Biochemist: The target is a type II toxin-antitoxin system VapC family toxin from an unclassified Rhizobium: MFLLDTNVLSELRKIKINKADQRVVDFIDAVDAEELCISAITIFEIEMGILKIDKQRPDEAAMLSEWMSHDILPFFDTRILALDHRSAKIFAHLMHPRTRPYRDAMIAATAMAHGCTIVTRNIRDFQDLPLPLIDPWLPR

The starting nanobody, numbered sequentially like the target, is: QVQLQESGGGLVQAGGSLRLSCAASGSISGVDYMTWYRQAPGKQREWVATMLSKGYTIYASSVEGRFTLSRDNAKNTVYLQMNSLKPEDTAVYYCNLILGGTSYWGQGTQVTVSS

In silico complex, binder last:
């Protein structure tokens, strides 16, 4: 199971305009769709991003809303992983005694609860945590 | 600089048990996280079990109920007790410690489970 960080999804959205990094596309194409998941926190991040730009860039906000409802939600469906009681307990143990960004710890706790590898451009956000990581922008 | 040495691997029949040890060259009392990974030939390295703060331990679903992670701070050693072993548990097992945000790895120990 591969848990895709928000930056990977943002890159994959660029496929339609031929601007996605081919190394990221090649990684995703090499993995069965059933092995791909995202955190519910990623849904939160996308929705917050849409809300932040809605007033200033309503056409872009509308495109991102269509992407959420027509691409993200239907593709991942049951593979949008919740922060549930098991991942919430893990989350608490990642936040104490060491402080860290809540966002990173919630994503990591979700990945750990499901035995996922995190796929992200931002390896440094997770490299001090006890889980496997892949940067799909790097050569394999 | 912390050095890790795994031991306790070997050949065992299905249904058998092994205890893996990971001996550290220094104190493990201040270690952030203690993890076992495994890697079968031609496969990606797979997470097995992690000990978090206060001894809170989590397991991969494939090993939960069969494997038990523990430590002995006096001996600077982490243990993986593996019961009810299956052929799919065959792999090289790696010990990992995270101390002060830095990751330390052992060289691995081979576990082979025959049917």
């Amino acid at each position: 199971m591969f848990l895709l960080d928000t930056n990977v999804l943002s890159e994959l959205r660029k496929i339609k305009i031929n601007k996605a990094d081919q190394r990221v596309v090649d990684f995703i194409d090499a993995v069965d769709a059933e092995e791909l998941c995202i955190s519910a926190i990623t849904i939160f991040e996308i929705e917050m991003g849409i809300l932040k730009i809605d007033k200033q860039r309503p056409d872009e906000a509308a495109m991102l809303s269509e992407w959420m409802s027509h691409d993200i939600l239907p593709f991942f469906d049951t593979r949008i992983l919740a922060l549930d009681h098991r991942s919430a307990k893990i989350f608490a143990h990642l936040m104490h005694p060491r402080t860290r960004p809540y966002r990173d710890a919630m994503i990591a706790a979700t990945a750990m609860a499901h035995g996922c590898t995190i796929v992200t451009r931002n390896i440094r956000d997770f490299q001090d945590l006890p889980l496997p990581l892949i940067d799909p922008w790097l050569p394999r | 600089q912390v050095q890790l040495q795994e031991s306790g691997g070997g050949l065992v029949q299905a249904g058998g048990s092994l205890r893996l040890s990971c001996a550290a060259s220094g104190s493990i009392s201040g270690v952030d996280y203690m993890t076992w990974y495994r890697q079968a030939p031609g496969k990606q390295r797979e997470w097995v079990a992690t000990m978090l703060s206060k001894g809170y331990t989590i397991y991969a679903s494939s090993v939960e109920g069969r494997f038990t992670l523990s430590r002995d701070n006096a001996k600077n050693t982490v243990y993986l007790q593996m019961n009810s072993l299956k052929p799919e548990d065959t792999a090289v097992y790696y010990c990992n410690l995270i101390l002060g945000g830095t990751s330390y790895w052992g060289q691995g120990t081979q576990v082979t489970v025959s049917s």

Structural biologist: The structures and outcomes we discuss are all computed predictions about the interface, not measurements.

Biochemist: Rate the nanobody mutation p.Ile98Val: does it help, hurt, or make no difference?

Structural biologist: Ile98 in CDR3 rests against target Asp128, Leu129 and Pro130. The mutation is predicted to hurt badly. No reliable binding arrangement emerges, which suggests that valine, only one carbon smaller, fills the space against this loop too poorly.

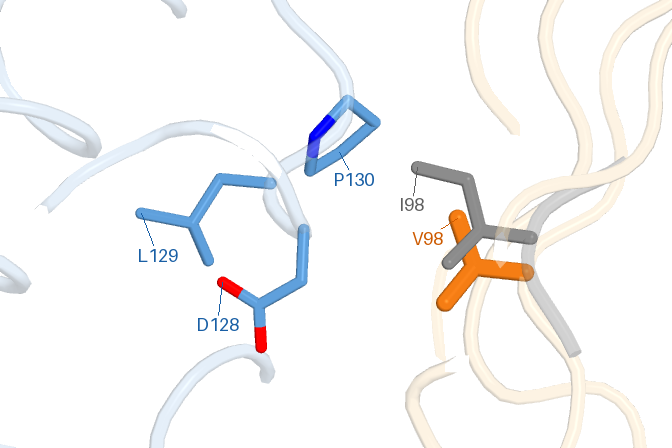
Binder p.Ile98Val beside target Asp128, Leu129 and Pro130, with the old side chain gray, the new one orange and target residues blue. In every panel, a dashed line is a polar contact in that particular model; some don't hold up in repeat predictions, and the text doesn't count them.

Biochemist: I was wondering whether p.Ile58Leu + p.Gly101Leu is predicted to make this a weaker binder.

Structural biologist: Ile58 in CDR2 contacts target Ile90 and Met112, while Gly101 in CDR3 grazes target Arg98 and Asp128. Yes, predicted binding is weaker. Leu58 keeps the same partners, Leu101 meets Asp128, and binder Leu52 reaches target Leu94. These contacts don't explain the loss, and either mutation could be responsible.

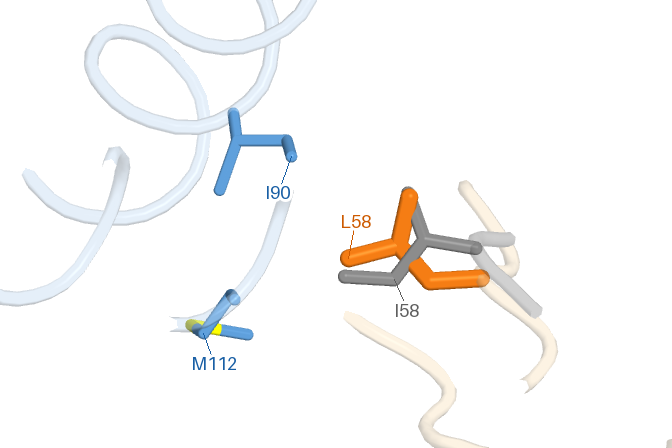
Binder p.Ile58Leu with target Ile90 and Met112.

Biochemist: Is p.Gly100Arg expected to gain or lose affinity?

Structural biologist: Gly100 in CDR3 only brushes target Arg98. The variant is predicted to gain affinity and becomes the template, the design we build on. The arginine itself hardly engages Arg98, but binder Tyr33 adds a hydrogen bond to the target's Leu94 backbone, and binder Trp47 and Ser53 meet target Pro132 and His96, respectively. The benefit may be indirect, through a shift in how the nanobody sits.

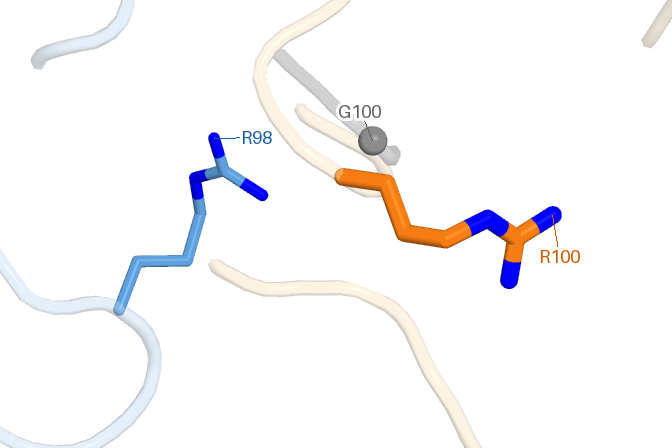
Binder p.Gly100Arg near target Arg98.

Biochemist: Is the target predicted to be bound less tightly after p.Tyr56Leu?

Structural biologist: Tyr56 in CDR2 lies against target Lys89, Ile90 and His93. Yes, the variant is predicted to hold the target less tightly than the template does. Leucine keeps Lys89 and His93 but loses Ile90, although binder Lys54 now touches target His96. The broad aromatic ring probably covers this helical surface better.

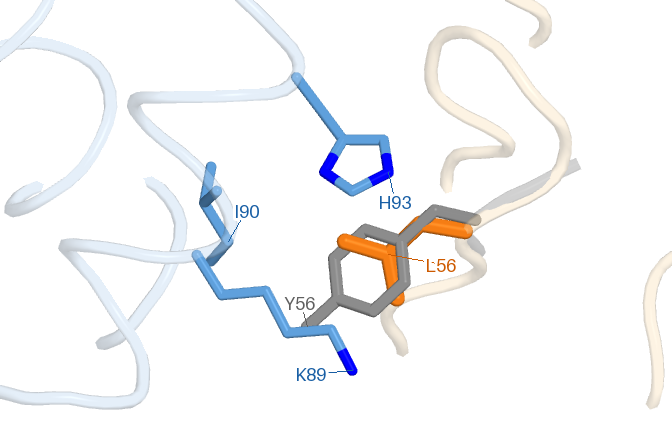
Binder p.Tyr56Leu with target Lys89, Ile90 and His93.

Biochemist: How would you rate p.Asp32Asn + p.Ile58Leu: helpful, harmful or neutral?

Structural biologist: Asp32 in CDR1 contacts target Pro97 and forms a salt bridge with Arg98; Ile58 touches target Ile90 and Met112. The pair is predicted to be very harmful. Asn32 has no stable partner, Leu58 keeps its neighbors, and binder Tyr33 and Tyr37 lose hydrogen bonds to the target backbone. Losing the negative charge is a plausible cause, though this step doesn't separate the mutations.

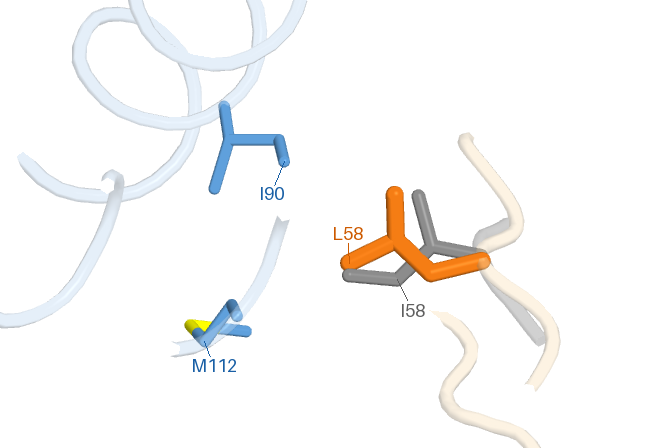
Binder p.Ile58Leu beside target Ile90 and Met112.

Biochemist: Might you tell me if p.Tyr56Asn weakens predicted binding?

Structural biologist: The template still has Tyr56 across target Lys89, Ile90 and His93. Yes, modelled binding is far weaker. Asparagine contacts only His93, with a hydrogen bond, and binder Leu52 also loses target Ile90. As with leucine, the smaller side chain seems unable to replace the ring's coverage.

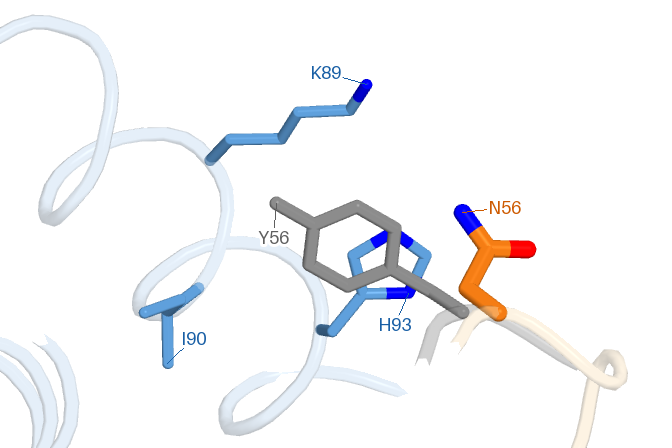
Binder p.Tyr56Asn with target Lys89, Ile90 and His93.

Biochemist: Assess whether p.Gly101Ala is expected to gain or lose affinity.

Structural biologist: Gly101 sits at the fringe of target Arg98 and Asp128. Likely neither; predicted affinity holds, and the template stays. Alanine leans on Arg98, so a methyl group apparently fits here without adding much.

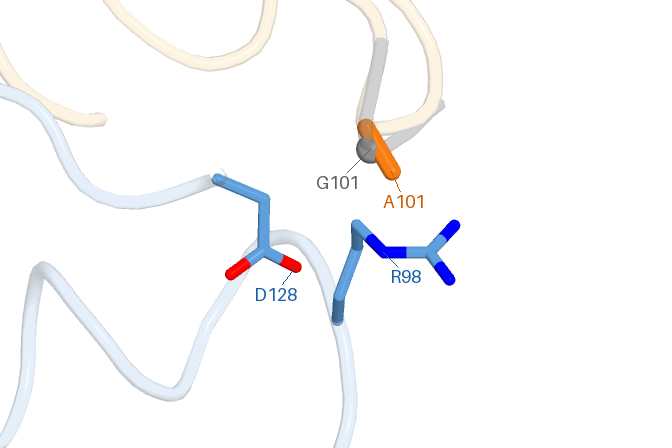
Binder p.Gly101Ala near target Arg98 and Asp128.

Biochemist: In the prediction, is the target held less tightly after p.Ser53Arg?

Structural biologist: Ser53 in CDR2 hydrogen-bonds to target His93, with both backbone and side chain involved, and nestles against His96 and Pro97. Yes, the predicted hold is far looser. The complex is too uncertain to assign new contacts, but arginine is probably too bulky for this close approach.

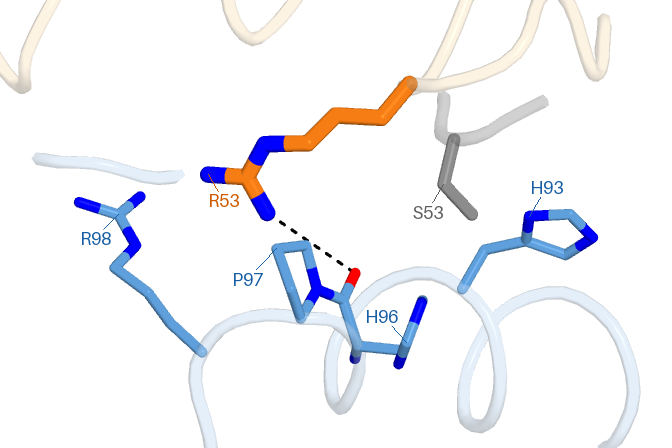
Binder p.Ser53Arg with target His93, His96, Pro97 and Arg98.

Biochemist: Does p.Tyr33Arg help, hurt, or leave things unchanged?

Structural biologist: Tyr33 in CDR1 sits among target Leu94, Pro97, Leu129 and Pro130, hydrogen-bonding to the Leu94 backbone and the target's own Arg100. The mutation is computed to hurt severely. No dependable complex results. A positive charge would plausibly be unwelcome in a largely nonpolar site beside another arginine.

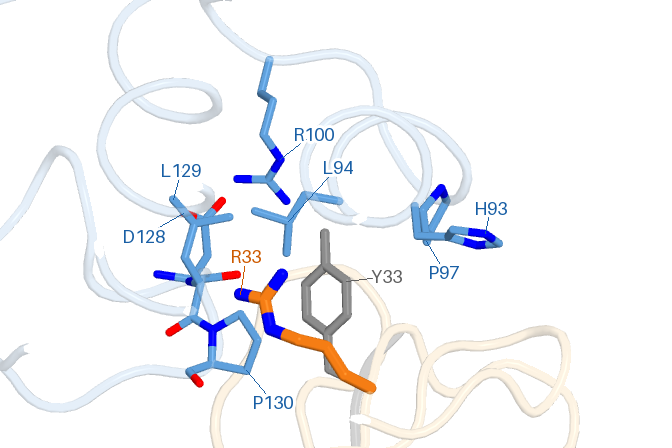
Binder p.Tyr33Arg, laid onto the earlier design's pose, with target Leu94, Pro97, Arg100, Leu129 and Pro130.

Biochemist: I wonder whether p.Tyr33His + p.Ser53Ala is expected to give a weaker binder.

Structural biologist: Tyr33 occupies that same site, and Ser53 bonds to target His93. Yes, a much weaker one is predicted. Its placement on the target is uncertain. Histidine is smaller and more polar than tyrosine, and alanine lacks serine's hydroxyl; either change could matter.

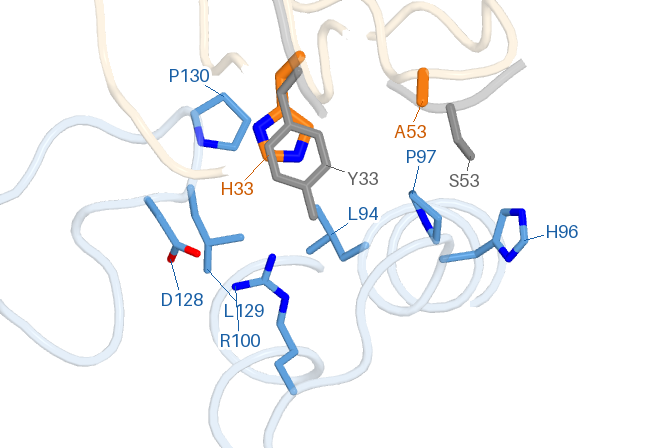
Binder p.Tyr33His + p.Ser53Ala with target Leu94, His96, Pro97, Arg100 and Pro130.

Biochemist: Would you expect p.Ser53Pro to gain or lose affinity?

Structural biologist: Ser53 has its bonds to target His93 and its contacts with His96 and Pro97. A large loss is expected. Proline merely skims His93, and a new backbone hydrogen bond from binder Tyr59 to target Arg86 doesn't compensate. Proline has neither a hydroxyl nor a backbone NH, so the variants here all fit a preference for a small hydrogen-bonding residue.

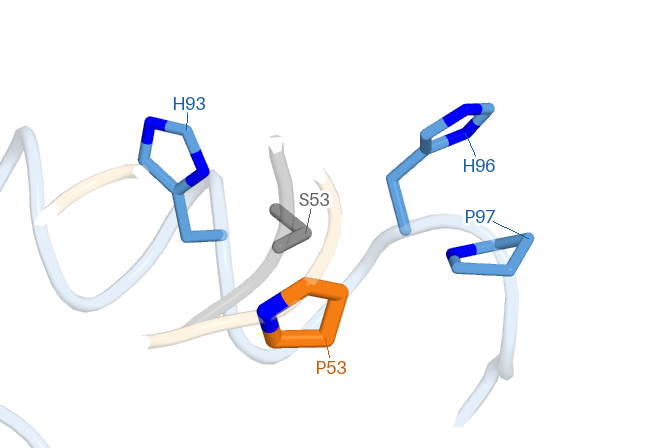
Binder p.Ser53Pro beside target His93, His96 and Pro97.

Biochemist: Is the target expected to be bound less tightly after p.Tyr33Asn + p.Thr35Gly?

Structural biologist: Tyr33 spans the patch from target Leu94 to Pro130, while Thr35, also in CDR1, just reaches Pro130. Yes, predicted binding is far looser. No convincing arrangement appears. Removing the ring may leave that patch unfilled, but glycine could also destabilize the nanobody locally.

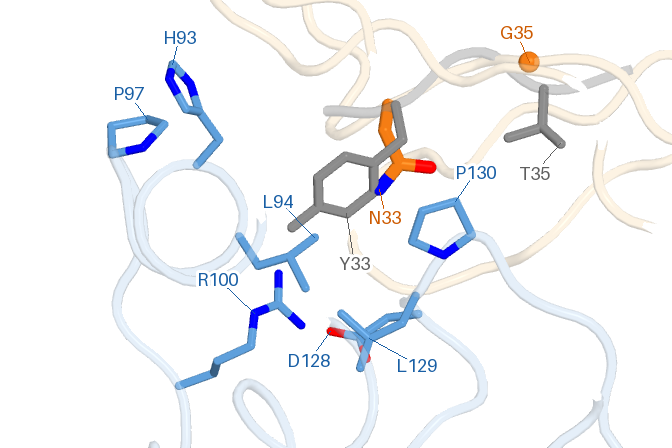
Binder p.Tyr33Asn + p.Thr35Gly with target Leu94, Pro97, Arg100, Leu129 and Pro130.

Biochemist: Rate p.Tyr33Phe + p.Leu52Asn: helps, hurts, or neutral?

Structural biologist: Tyr33 bonds to the target's Leu94 backbone and Arg100, and Leu52 in CDR2 rests on target Ile90 and His93. The pair helps in the prediction and becomes the template. Phe33 gives up those hydrogen bonds but presses against target Leu94, Arg100 and Pro130. Asn52 hydrogen-bonds to the target's His96 backbone.

Binder Thr35 and Tyr37 also close in on Pro130, while binder Ser53 loses its backbone bond to His93. The interface seems to settle differently around a retained aromatic ring, though neither mutation can take the credit alone.

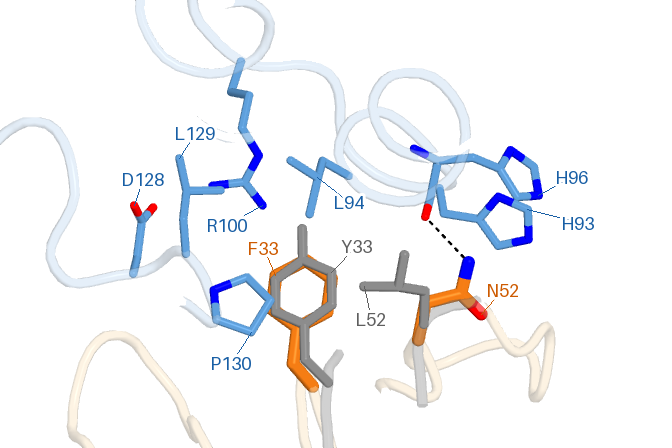
Binder p.Tyr33Phe + p.Leu52Asn with target His93, Leu94, His96, Arg100 and Pro130.

Biochemist: Could you tell me if p.Asp32Gly is predicted to make this a weaker binder?

Structural biologist: Asp32 still forms its salt bridge with target Arg98. Yes, the variant is modelled as weaker than the template. Glycine makes no lasting contact, and binder Tyr37 loses its bond to the target's Leu131 backbone. New contacts appear elsewhere, but the result again suggests that the negative charge is useful.

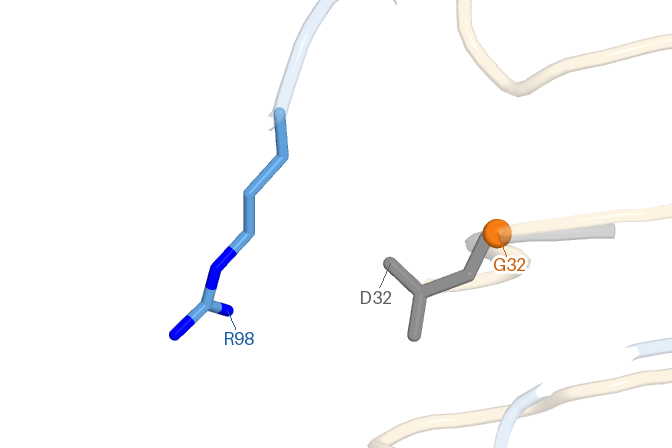
Binder p.Asp32Gly near target Arg98.

Biochemist: Assess whether p.Asp32Glu + p.Phe33Tyr is expected to gain or lose affinity.

Structural biologist: Asp32 pairs with target Arg98, and Phe33 touches target Leu94, Arg100 and Pro130. Likely neither; computed affinity is about the same, so the template stays. Glutamate forms salt bridges with both of those arginines but approaches the negatively charged target Asp128. Tyr33 regains its hydrogen bonds, while binder Tyr37 loses its bond to target Leu131. These gains and costs may cancel.

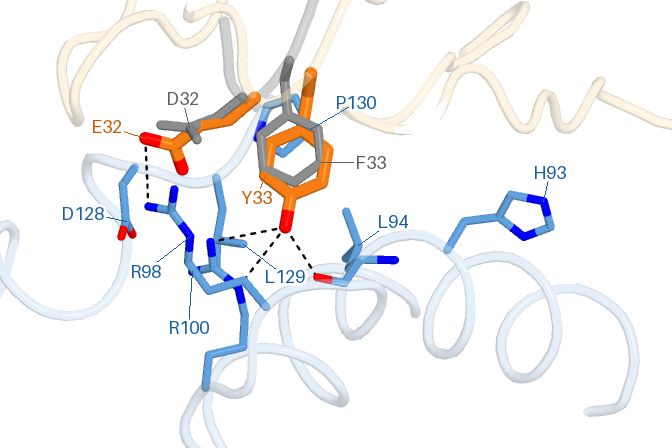
Binder p.Asp32Glu + p.Phe33Tyr with target Leu94, Arg98, Arg100, Asp128 and Pro130.

Biochemist: Which design comes out best overall?

Structural biologist: The one carrying p.Tyr33Phe + p.Leu52Asn + p.Gly100Arg, which is predicted to bind far better than the starting nanobody, with a confidently modelled interface. Its sequence is: QVQLQESGGGLVQAGGSLRLSCAASGSISGVDFMTWYRQAPGKQREWVATMNSKGYTIYASSVEGRFTLSRDNAKNTVYLQMNSLKPEDTAVYYCNLILRGTSYWGQGTQVTVSS

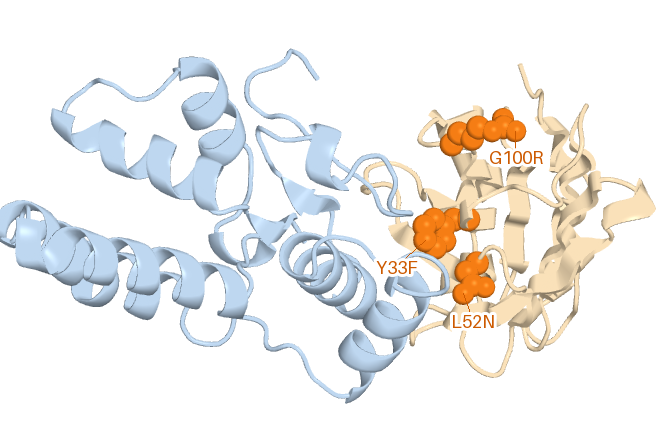
The whole final complex, with the target pale blue, the binder pale orange and the side chains that differ from the start as orange spheres.

Biochemist: What does this target want from a binder?

Structural biologist: The predictions favor close, largely nonpolar coverage around target Leu94 and Pro130, supplied by phenylalanine or tyrosine at binder position 33 and isoleucine at 98, with framework Tyr37 bonding to the target backbone. They also favor an acidic residue at 32 facing target Arg98, tyrosine at 56, and keeping Ile58 against target Ile90, although 58 never changes alone. Serine is preferred at 53, on evidence from before the interface shifts. Binder Arg100 appears to help indirectly, and Asn52 is supported in combination with Phe33.

In the binder, they argue against shortening Ile98, removing the charge at 32, putting charged or smaller polar residues at 33, giving up the ring at 56, or placing arginine or proline at 53.